# Side-chain replacements in an antibody against Imm1

The surface covered by this antibody Fv lay mostly on strands of Imm1, an immunity protein from Streptomyces ipomoeae. It was rich in acidic side chains, with scattered arginines and an aromatic patch beside a loop. All structures and binding outcomes described here were computed, not measured in the lab.

Target sequence: MLARYFDPEADEPRERTVTDAAEVATLLVELTGMGAGSGRGAPALELEADNGSALSIGPTPHGDVLLWTDPLEDTFHSIGDRSREGTVVFDYFGSYTEVPMESVVPRELALGAARAFLTTGSPVTEELTFEPD

Starting antibody: VH: EVQLQESGPSLVKPSQTLSLTCSVTGDSVTSGSWSWIRKFPGNKLEYMGYINDDGNTYYHPSLKSRISITRDTSKNQYYLQLNSVTTEDTATYYCASNSARVWGAGTTVTVSS VL: DIVLTQSPATLSVTPGDSVSLSCRASQSVKHFLHWYQQKSHESPRLLIKYTDQLHSGIPSRFSGSGSGTDFTLSINSVETEDFGMYFCQQDRRRRYTFGGGTKLEIK

Co-folded model of the target and the binder:
Amino acid sequence: MLARYFDPEADEPRERTVTDAAEVATLLVELTGMGAGSGRGAPALELEADNGSALSIGPTPHGDVLLWTDPLEDTFHSIGDRSREGTVVFDYFGSYTEVPMESVVPRELALGAARAFLTTGSPVTEELTFEPD
Amino acid sequence: EVQLQESGPSLVKPSQTLSLTCSVTGDSVTSGSWSWIRKFPGNKLEYMGYINDDGNTYYHPSLKSRISITRDTSKNQYYLQLNSVTTEDTATYYCASNSARVWGAGTTVTVSS
Amino acid sequence: DIVLTQSPATLSVTPGDSVSLSCRASQSVKHFLHWYQQKSHESPRLLIKYTDQLHSGIPSRFSGSGSGTDFTLSINSVETEDFGMYFCQQDRRRRYTFGGGTKLEIK
């Protein structure tokens, strides 16, 4: 499956093929390390399925934000703890992206969604809530 | 700075295989994605396909039965093969870096009997 | 495939005129829309990336705007070196596509 992210140091997009969640996890660790100097937070990782859907994972110091576009172009976001206030920031392909803290989920749940997406083309799991934008 | 240069024949007969080489300097062909793009008479651009950093390829569906993109990492080159060409394959062919968004100078290929 | 439709097909201008070139996508490409210039006998040159980001070394008379399906390249006070073809390109989906181009020519 194609994985894409924006390299803020090179000011260029990067593309890689990933086949399992372990490769996604390794890449998310790399991306978290990249974001310190950009002023836009860490770069998001975007997975593109053959069915036309995409899963974006925005790493933050508080966990990950998941954005999902389904094959019909409807958009969804992850929900973690709704009682959390404030916002988090990540870099979506050069775009400063600020989202509510309630959208942040633990890395292990984000990787579960990535595993489902790699396997089925859908990030939906029993453990993670997506809501319409 | 990334630079790309296409090389190969300017004339190919119908039913033959078109083979082109892209020589890359200023970056490694194992870093990022490297594409072939062609411009037809009348200025229509077609994105033919690309080769990723891991060697996996992605092709336009209309070309999938005839196209092959490969690389030689020791020479820092990548290649286009287009089988069973017709006069409709007459175009200027470009290699390009997807990451840097830099194109080669292009090479014009005419398919004629 | 995502179809990019550029208009007009040809634009005849006098140096010093300000112009706008349109690119419309058949479905949303978010901000993943880029502009190239190709002069006669040259390779395409990146002008604008990600809708509105001016590429390094490109004169500030070039600018981009839009989002989703409707995009514009603007040239403020056209100079004689600006003649040539202008293409939009999208990379939101892995089957990258190009617009049909706008030819900018001297009046």

Residues are numbered sequentially along each chain, not by an antibody numbering scheme. Each variant was made from, and compared with, the best design so far, called the reference.

## F to H at light-chain position 32

The F to H variant was predicted to bind the target far worse. In CDR-L1, F32 had rested against target Y92 and F93, whereas the histidine variant could not be placed reliably. A smaller, more polar ring may have suited this aromatic patch poorly.

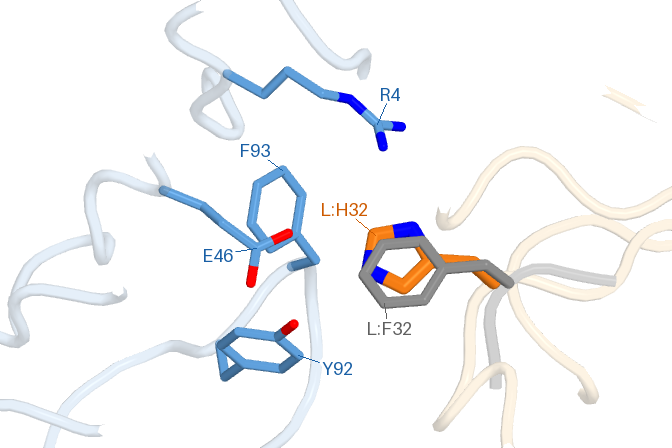
Light-chain F to H at position 32 near target Y92 and F93, with the old side chain gray, the new one orange and target residues blue. Dashes in these pictures mark polar contacts in a single prediction; some don't hold up in repeat predictions, and the text doesn't count them.

## R to Y at light-chain position 93

Tyrosine replaced arginine here, and the computed outcome was a steep decline in binding. In CDR-L3, R93 had lain against target E48, hydrogen-bonded to the backbone of G52 and formed a salt bridge with E73. The variant gave no dependable structure, but a neutral ring could not have supplied that charge pairing.

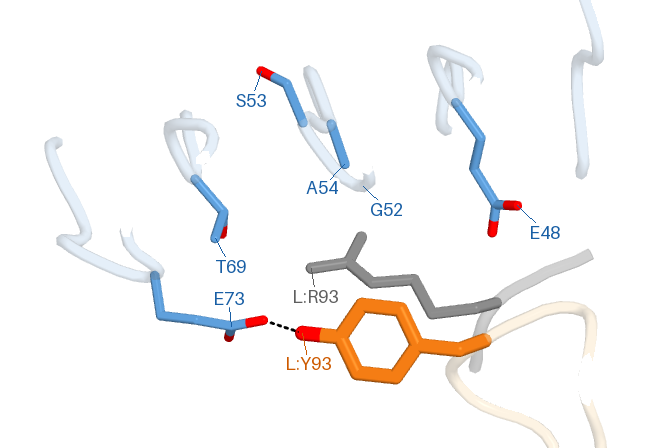
Light-chain R to Y at position 93, with target E48, G52 and E73.

## R to P at light-chain position 92

In the R to P variant, predicted recognition was much poorer than in the reference. R92 had made a backbone hydrogen bond to target R4 and a salt bridge with target E73. The new binding arrangement was uncertain. Proline lacks both a charge and a backbone NH, and it may also have distorted CDR-L3.

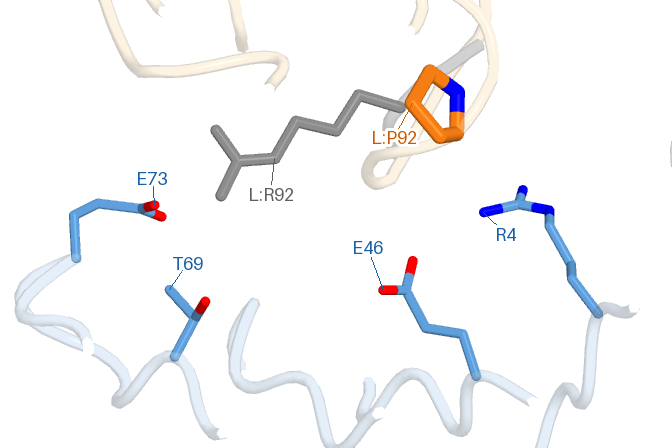
Light-chain R to P at position 92, with target R4, E46 and E73.

## F to W at light-chain position 32

Taken on its own, F to W appeared to strongly disfavor binding in the model. The fit of F32 against target Y92 and F93 gave way to an unreliable complex. With both a smaller and a larger ring faring badly, the site seemed to suit phenylalanine's particular shape and nonpolar character.

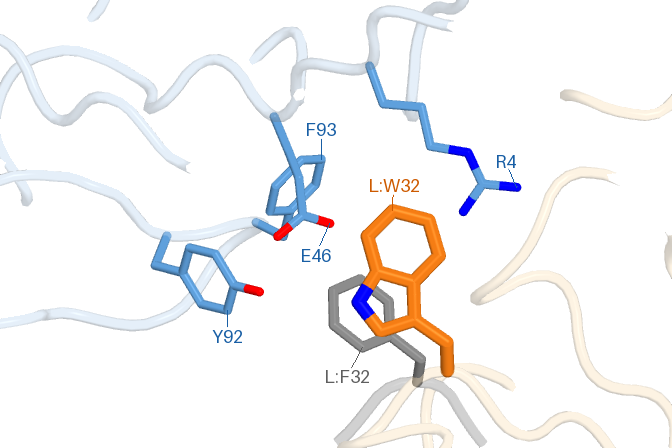
Light-chain F to W at position 32, with target Y92 and F93.

## Y to F at light-chain position 96

The modeled complex suggested that Y to F loosened binding. Y96, in CDR-L3, had hydrogen-bonded to target E15. Although the variant's contacts could not be established, the replacement removed only the hydroxyl, which pointed to that bond as useful.

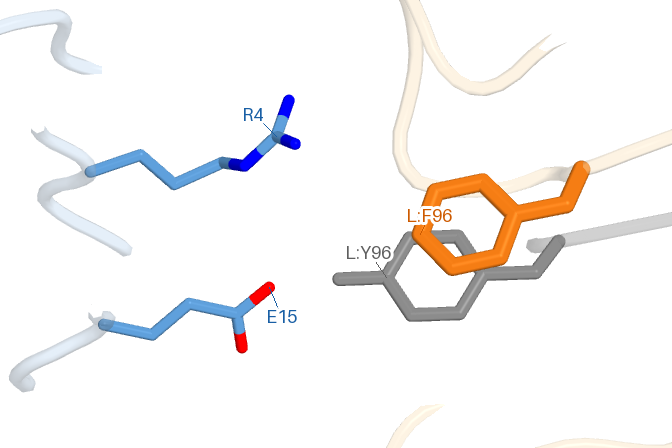
Light-chain Y to F at position 96, with target R4 and E15.

## Y to Q at light-chain position 50

Bearing glutamine here, the antibody was expected to bind much less strongly. Light-chain Y50, in CDR-L2, had leaned on target F6, and no trustworthy arrangement emerged without it. A flexible amide was probably a poor substitute for a broad ring. The starting design thus remained the reference.

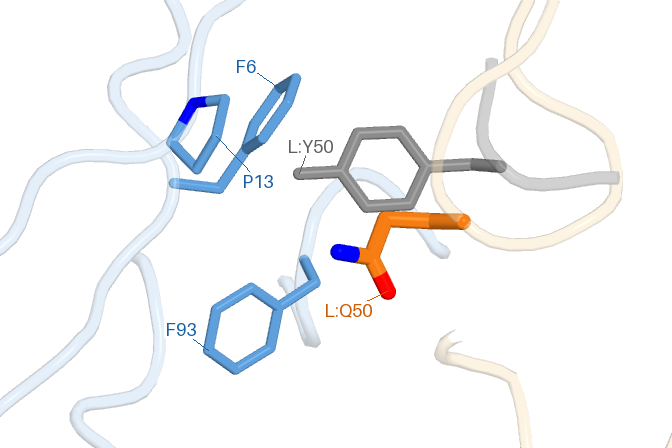
Light-chain Y to Q at position 50, with target F6, P13 and F93.

## N to I at heavy-chain position 52

The N to I variant was predicted to bind far better. In CDR-H2, N52 had only grazed target L2, E15, R16 and T17. Isoleucine settled against E15 and R16, while heavy-chain Y58 gained contact with target L2. Charged residues have nonpolar stems, and the branched hydrocarbon plausibly covered these better. This variant became the reference.

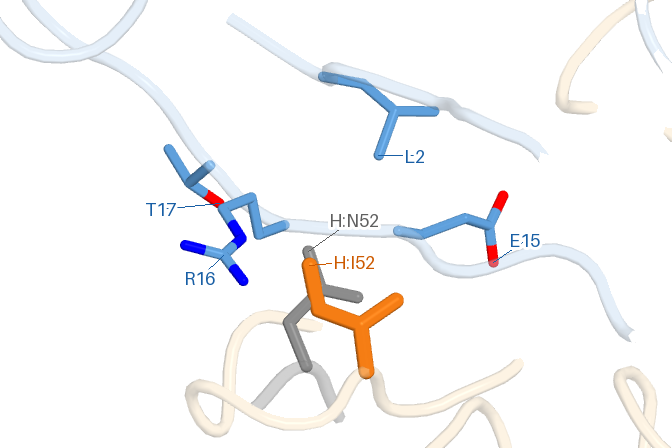
Heavy-chain N to I at position 52, with target L2, E15, R16 and T17.

## Y to R at heavy-chain position 58

Arginine replaced tyrosine, and the computed result was a decline in binding. The ring of Y58, in CDR-H2, had sat against target L2, which arginine hardly reached. A flexible, charged side chain seemed a poorer partner for leucine.

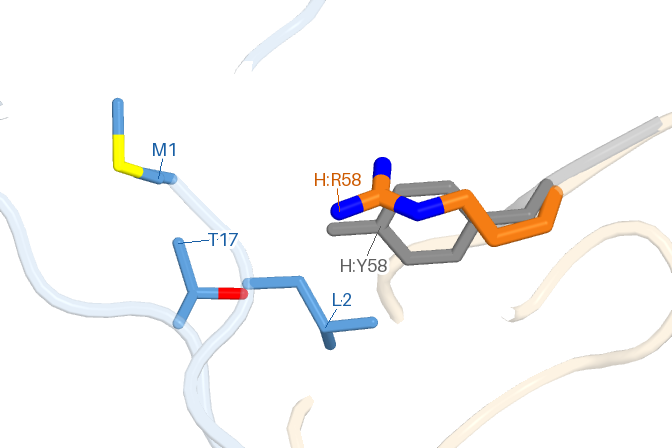
Heavy-chain Y to R at position 58, with target M1, L2 and T17.

## S to G at heavy-chain position 99

With S to G, predicted recognition was about equal to that of the reference, which was retained. By now S99, in CDR-H3, only brushed target E12 and P13, and glycine brushed P13 alone. Heavy-chain N98 gained a hydrogen bond to target E12 and light-chain K30 one to target T69, while light-chain R94 lost its salt bridge with target E48. These shifts may have balanced out.

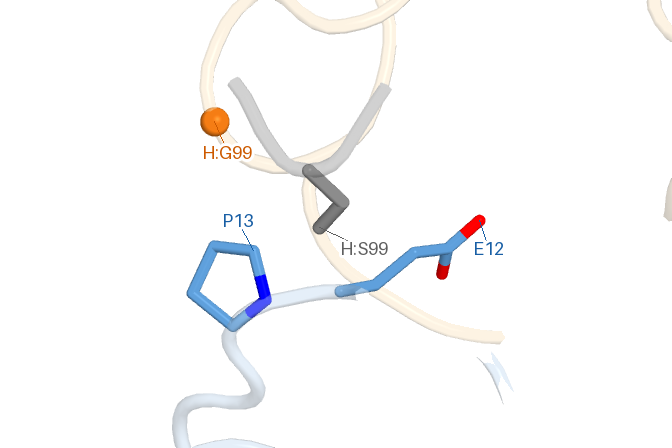
Heavy-chain S to G at position 99, with target E12 and P13.

## N to L at heavy-chain position 56

By itself, N to L appeared to disfavor computed binding sharply. N56, in CDR-H2, had hydrogen-bonded to target T17, which leucine scarcely touched. Heavy-chain S33 and D53 gained contacts, but heavy-chain D54 lost its bond to the T17 backbone, heavy-chain Y58 left target L2, and light-chain K30 lost its bond to target Y92. The polar amide may have helped position the surrounding interface.

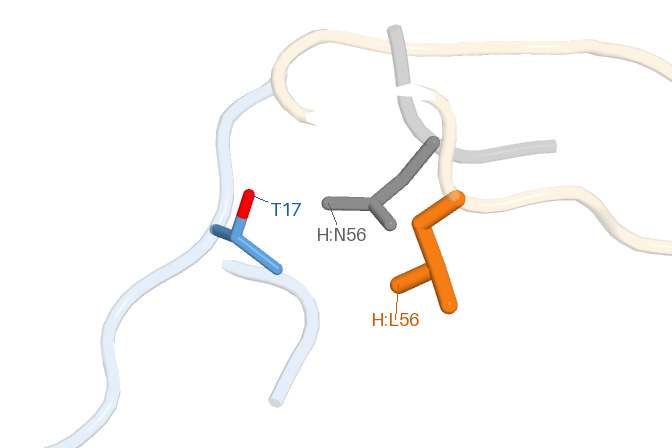
Heavy-chain N to L at position 56, with target T17.

## R to V at light-chain position 94

The model suggested that R to V weakened binding relative to the reference. Like R94, valine lay against target L2 and E48 and kept a backbone hydrogen bond to E48, but the salt bridges with target E48 and D50 disappeared. Leaving these acids without a polar side chain opposite them may have been the cost.

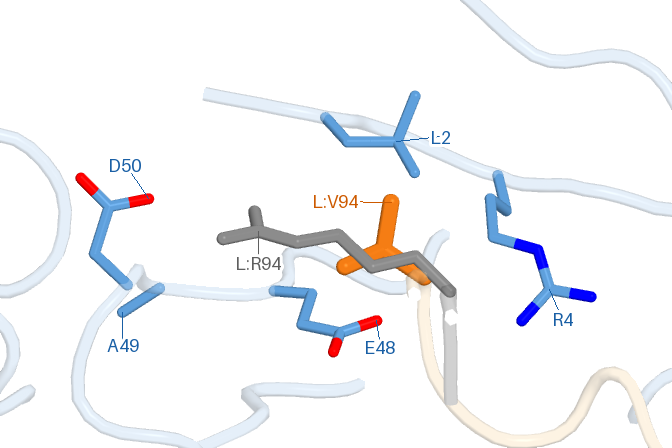
Light-chain R to V at position 94, with target L2, E48 and D50.

## Q to R at light-chain position 53

Carrying arginine here, the antibody was expected to bind more strongly. Q53, in CDR-L2, had made only a glancing contact with target G94. Arginine formed a salt bridge with target D11, so its reach and charge probably put an underused position to work. The replacement joined heavy-chain I52 in the reference.

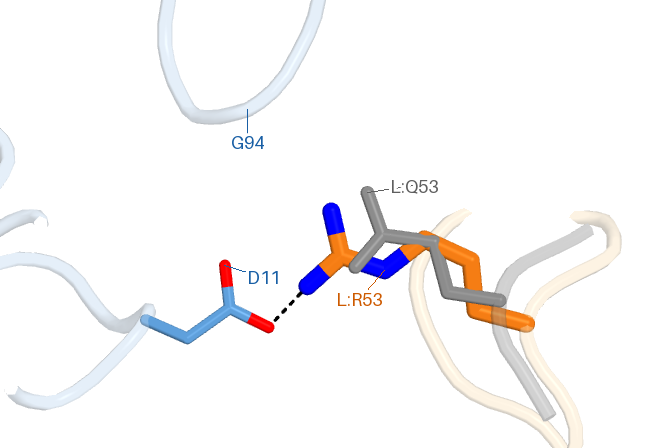
Light-chain Q to R at position 53, with target D11 and G94.

## Y to K at heavy-chain position 58

The Y to K variant was predicted to bind worse. Lysine kept contact with target L2 but lacked the hydrogen bond to target T17 that Y58 made in this reference. Together with the arginine result, this suggested that a flexible cation could not stand in for the ring, even when it reached L2.

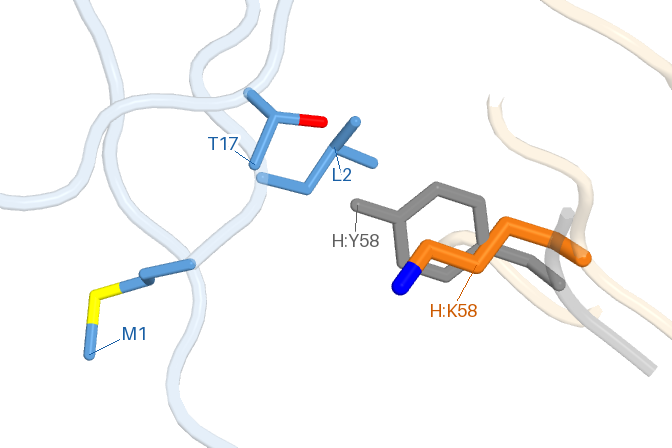
Heavy-chain Y to K at position 58, with target L2 and T17.

## Q to N at light-chain position 27

Glutamine was shortened to asparagine, with essentially no change in computed binding. Q27, in CDR-L1, had touched and hydrogen-bonded to target E73, which asparagine only skimmed. That contact apparently contributed little, and the reference kept glutamine.

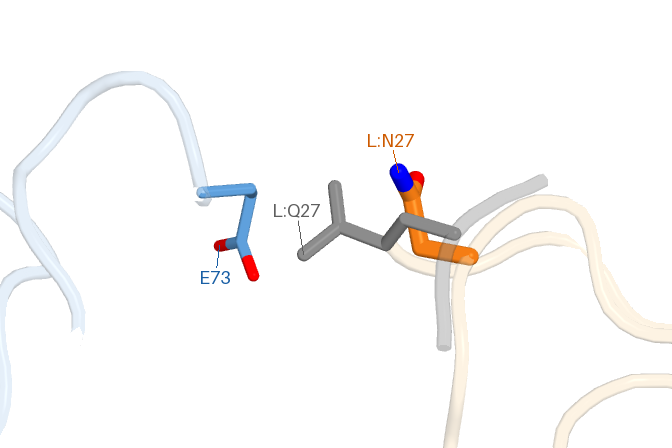
Light-chain Q to N at position 27, with target E73.

## D to E at heavy-chain position 53

In the D to E variant, predicted recognition improved over the reference. Both acids formed a salt bridge from CDR-H2 to target R14, and light-chain Y50 gained contact with target E12. The longer side chain may have eased the pairing, though the contacts did not settle the cause. E53 was carried forward.

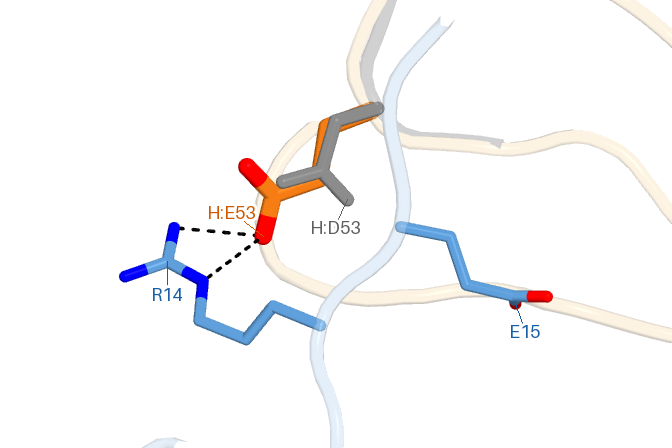
Heavy-chain D to E at position 53, with target R14 and E15.

## Y to F at heavy-chain position 58

Taken alone, Y to F appeared neutral for modeled binding, and tyrosine stayed. Both rings rested on target L2. This implied that the hydroxyl was dispensable, and that lysine and arginine had suffered from losing the ring or adding a charge.

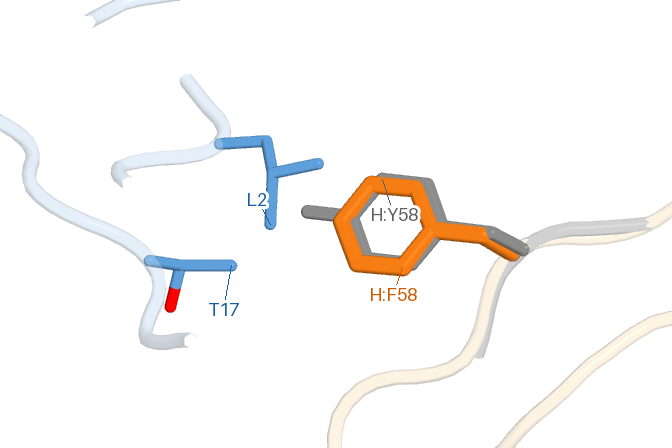
Heavy-chain Y to F at position 58, with target L2 and T17.

## R to S at light-chain position 94

The modeled complex suggested that R to S left binding about the same, so the reference stood. Serine gave up arginine's packing and salt bridges, but kept the backbone hydrogen bond to target E48 and added a side-chain one. Light-chain R92 switched its salt bridge from target E46 to E73. Set beside valine, serine suggested that polarity mattered more here than charge.

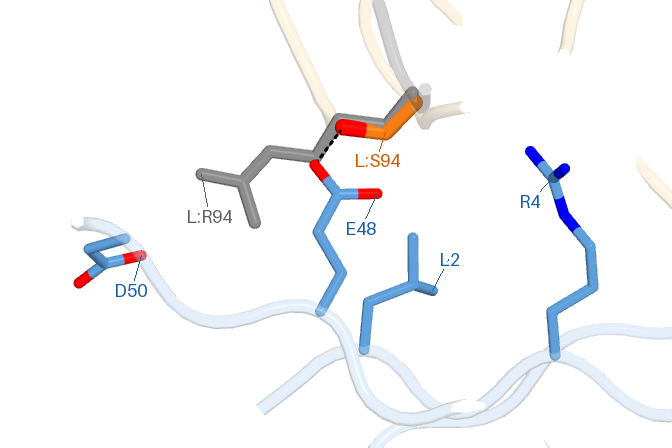
Light-chain R to S at position 94, with target L2, E48 and D50.

## The resulting design

The best design combined heavy-chain I52 and E53 with light-chain R53. It was predicted to bind far better than the starting antibody, with a confidently modeled interface.

Final antibody: VH: EVQLQESGPSLVKPSQTLSLTCSVTGDSVTSGSWSWIRKFPGNKLEYMGYIIEDGNTYYHPSLKSRISITRDTSKNQYYLQLNSVTTEDTATYYCASNSARVWGAGTTVTVSS VL: DIVLTQSPATLSVTPGDSVSLSCRASQSVKHFLHWYQQKSHESPRLLIKYTDRLHSGIPSRFSGSGSGTDFTLSINSVETEDFGMYFCQQDRRRRYTFGGGTKLEIK

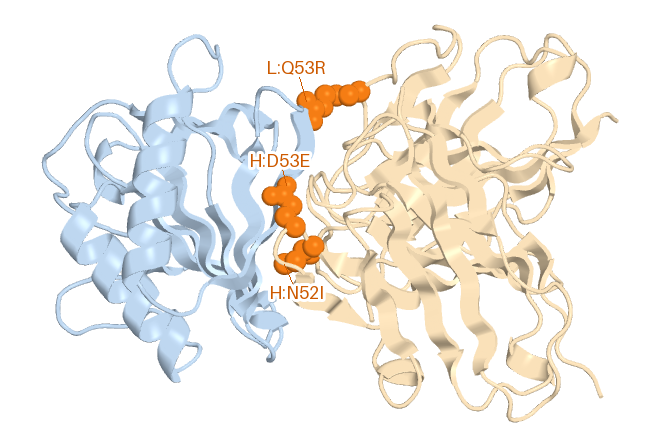
The whole final complex, with the target pale blue, the antibody pale orange and the side chains that differ from the start as orange spheres.

## What the predictions favored against Imm1

On the light chain, the predictions favored keeping F32 against target Y92 and F93, tyrosine at positions 50 and 96, and R92 and R93 facing the acidic strands. Arginine at position 53 suited target D11, despite lying near target R40. Position 94 accepted arginine or serine as a polar partner for target E48.

On the heavy chain, they favored hydrophobic isoleucine at position 52 against target E15 and R16, glutamate at 53 opposite target R14, asparagine at 56 for target T17, and an aromatic ring at 58 over target L2. Heavy-chain position 99 and light-chain position 27 tolerated smaller side chains.

The changes to avoid, by these predictions, were resizing the ring at light-chain 32, replacing the light-chain tyrosines or the arginines at 92 and 93 as tried here, and putting a hydrocarbon side chain at heavy-chain 56 or light-chain 94. Despite the acidic surface, added positive charge helped only where it found a partner, and was disfavored at heavy-chain 58.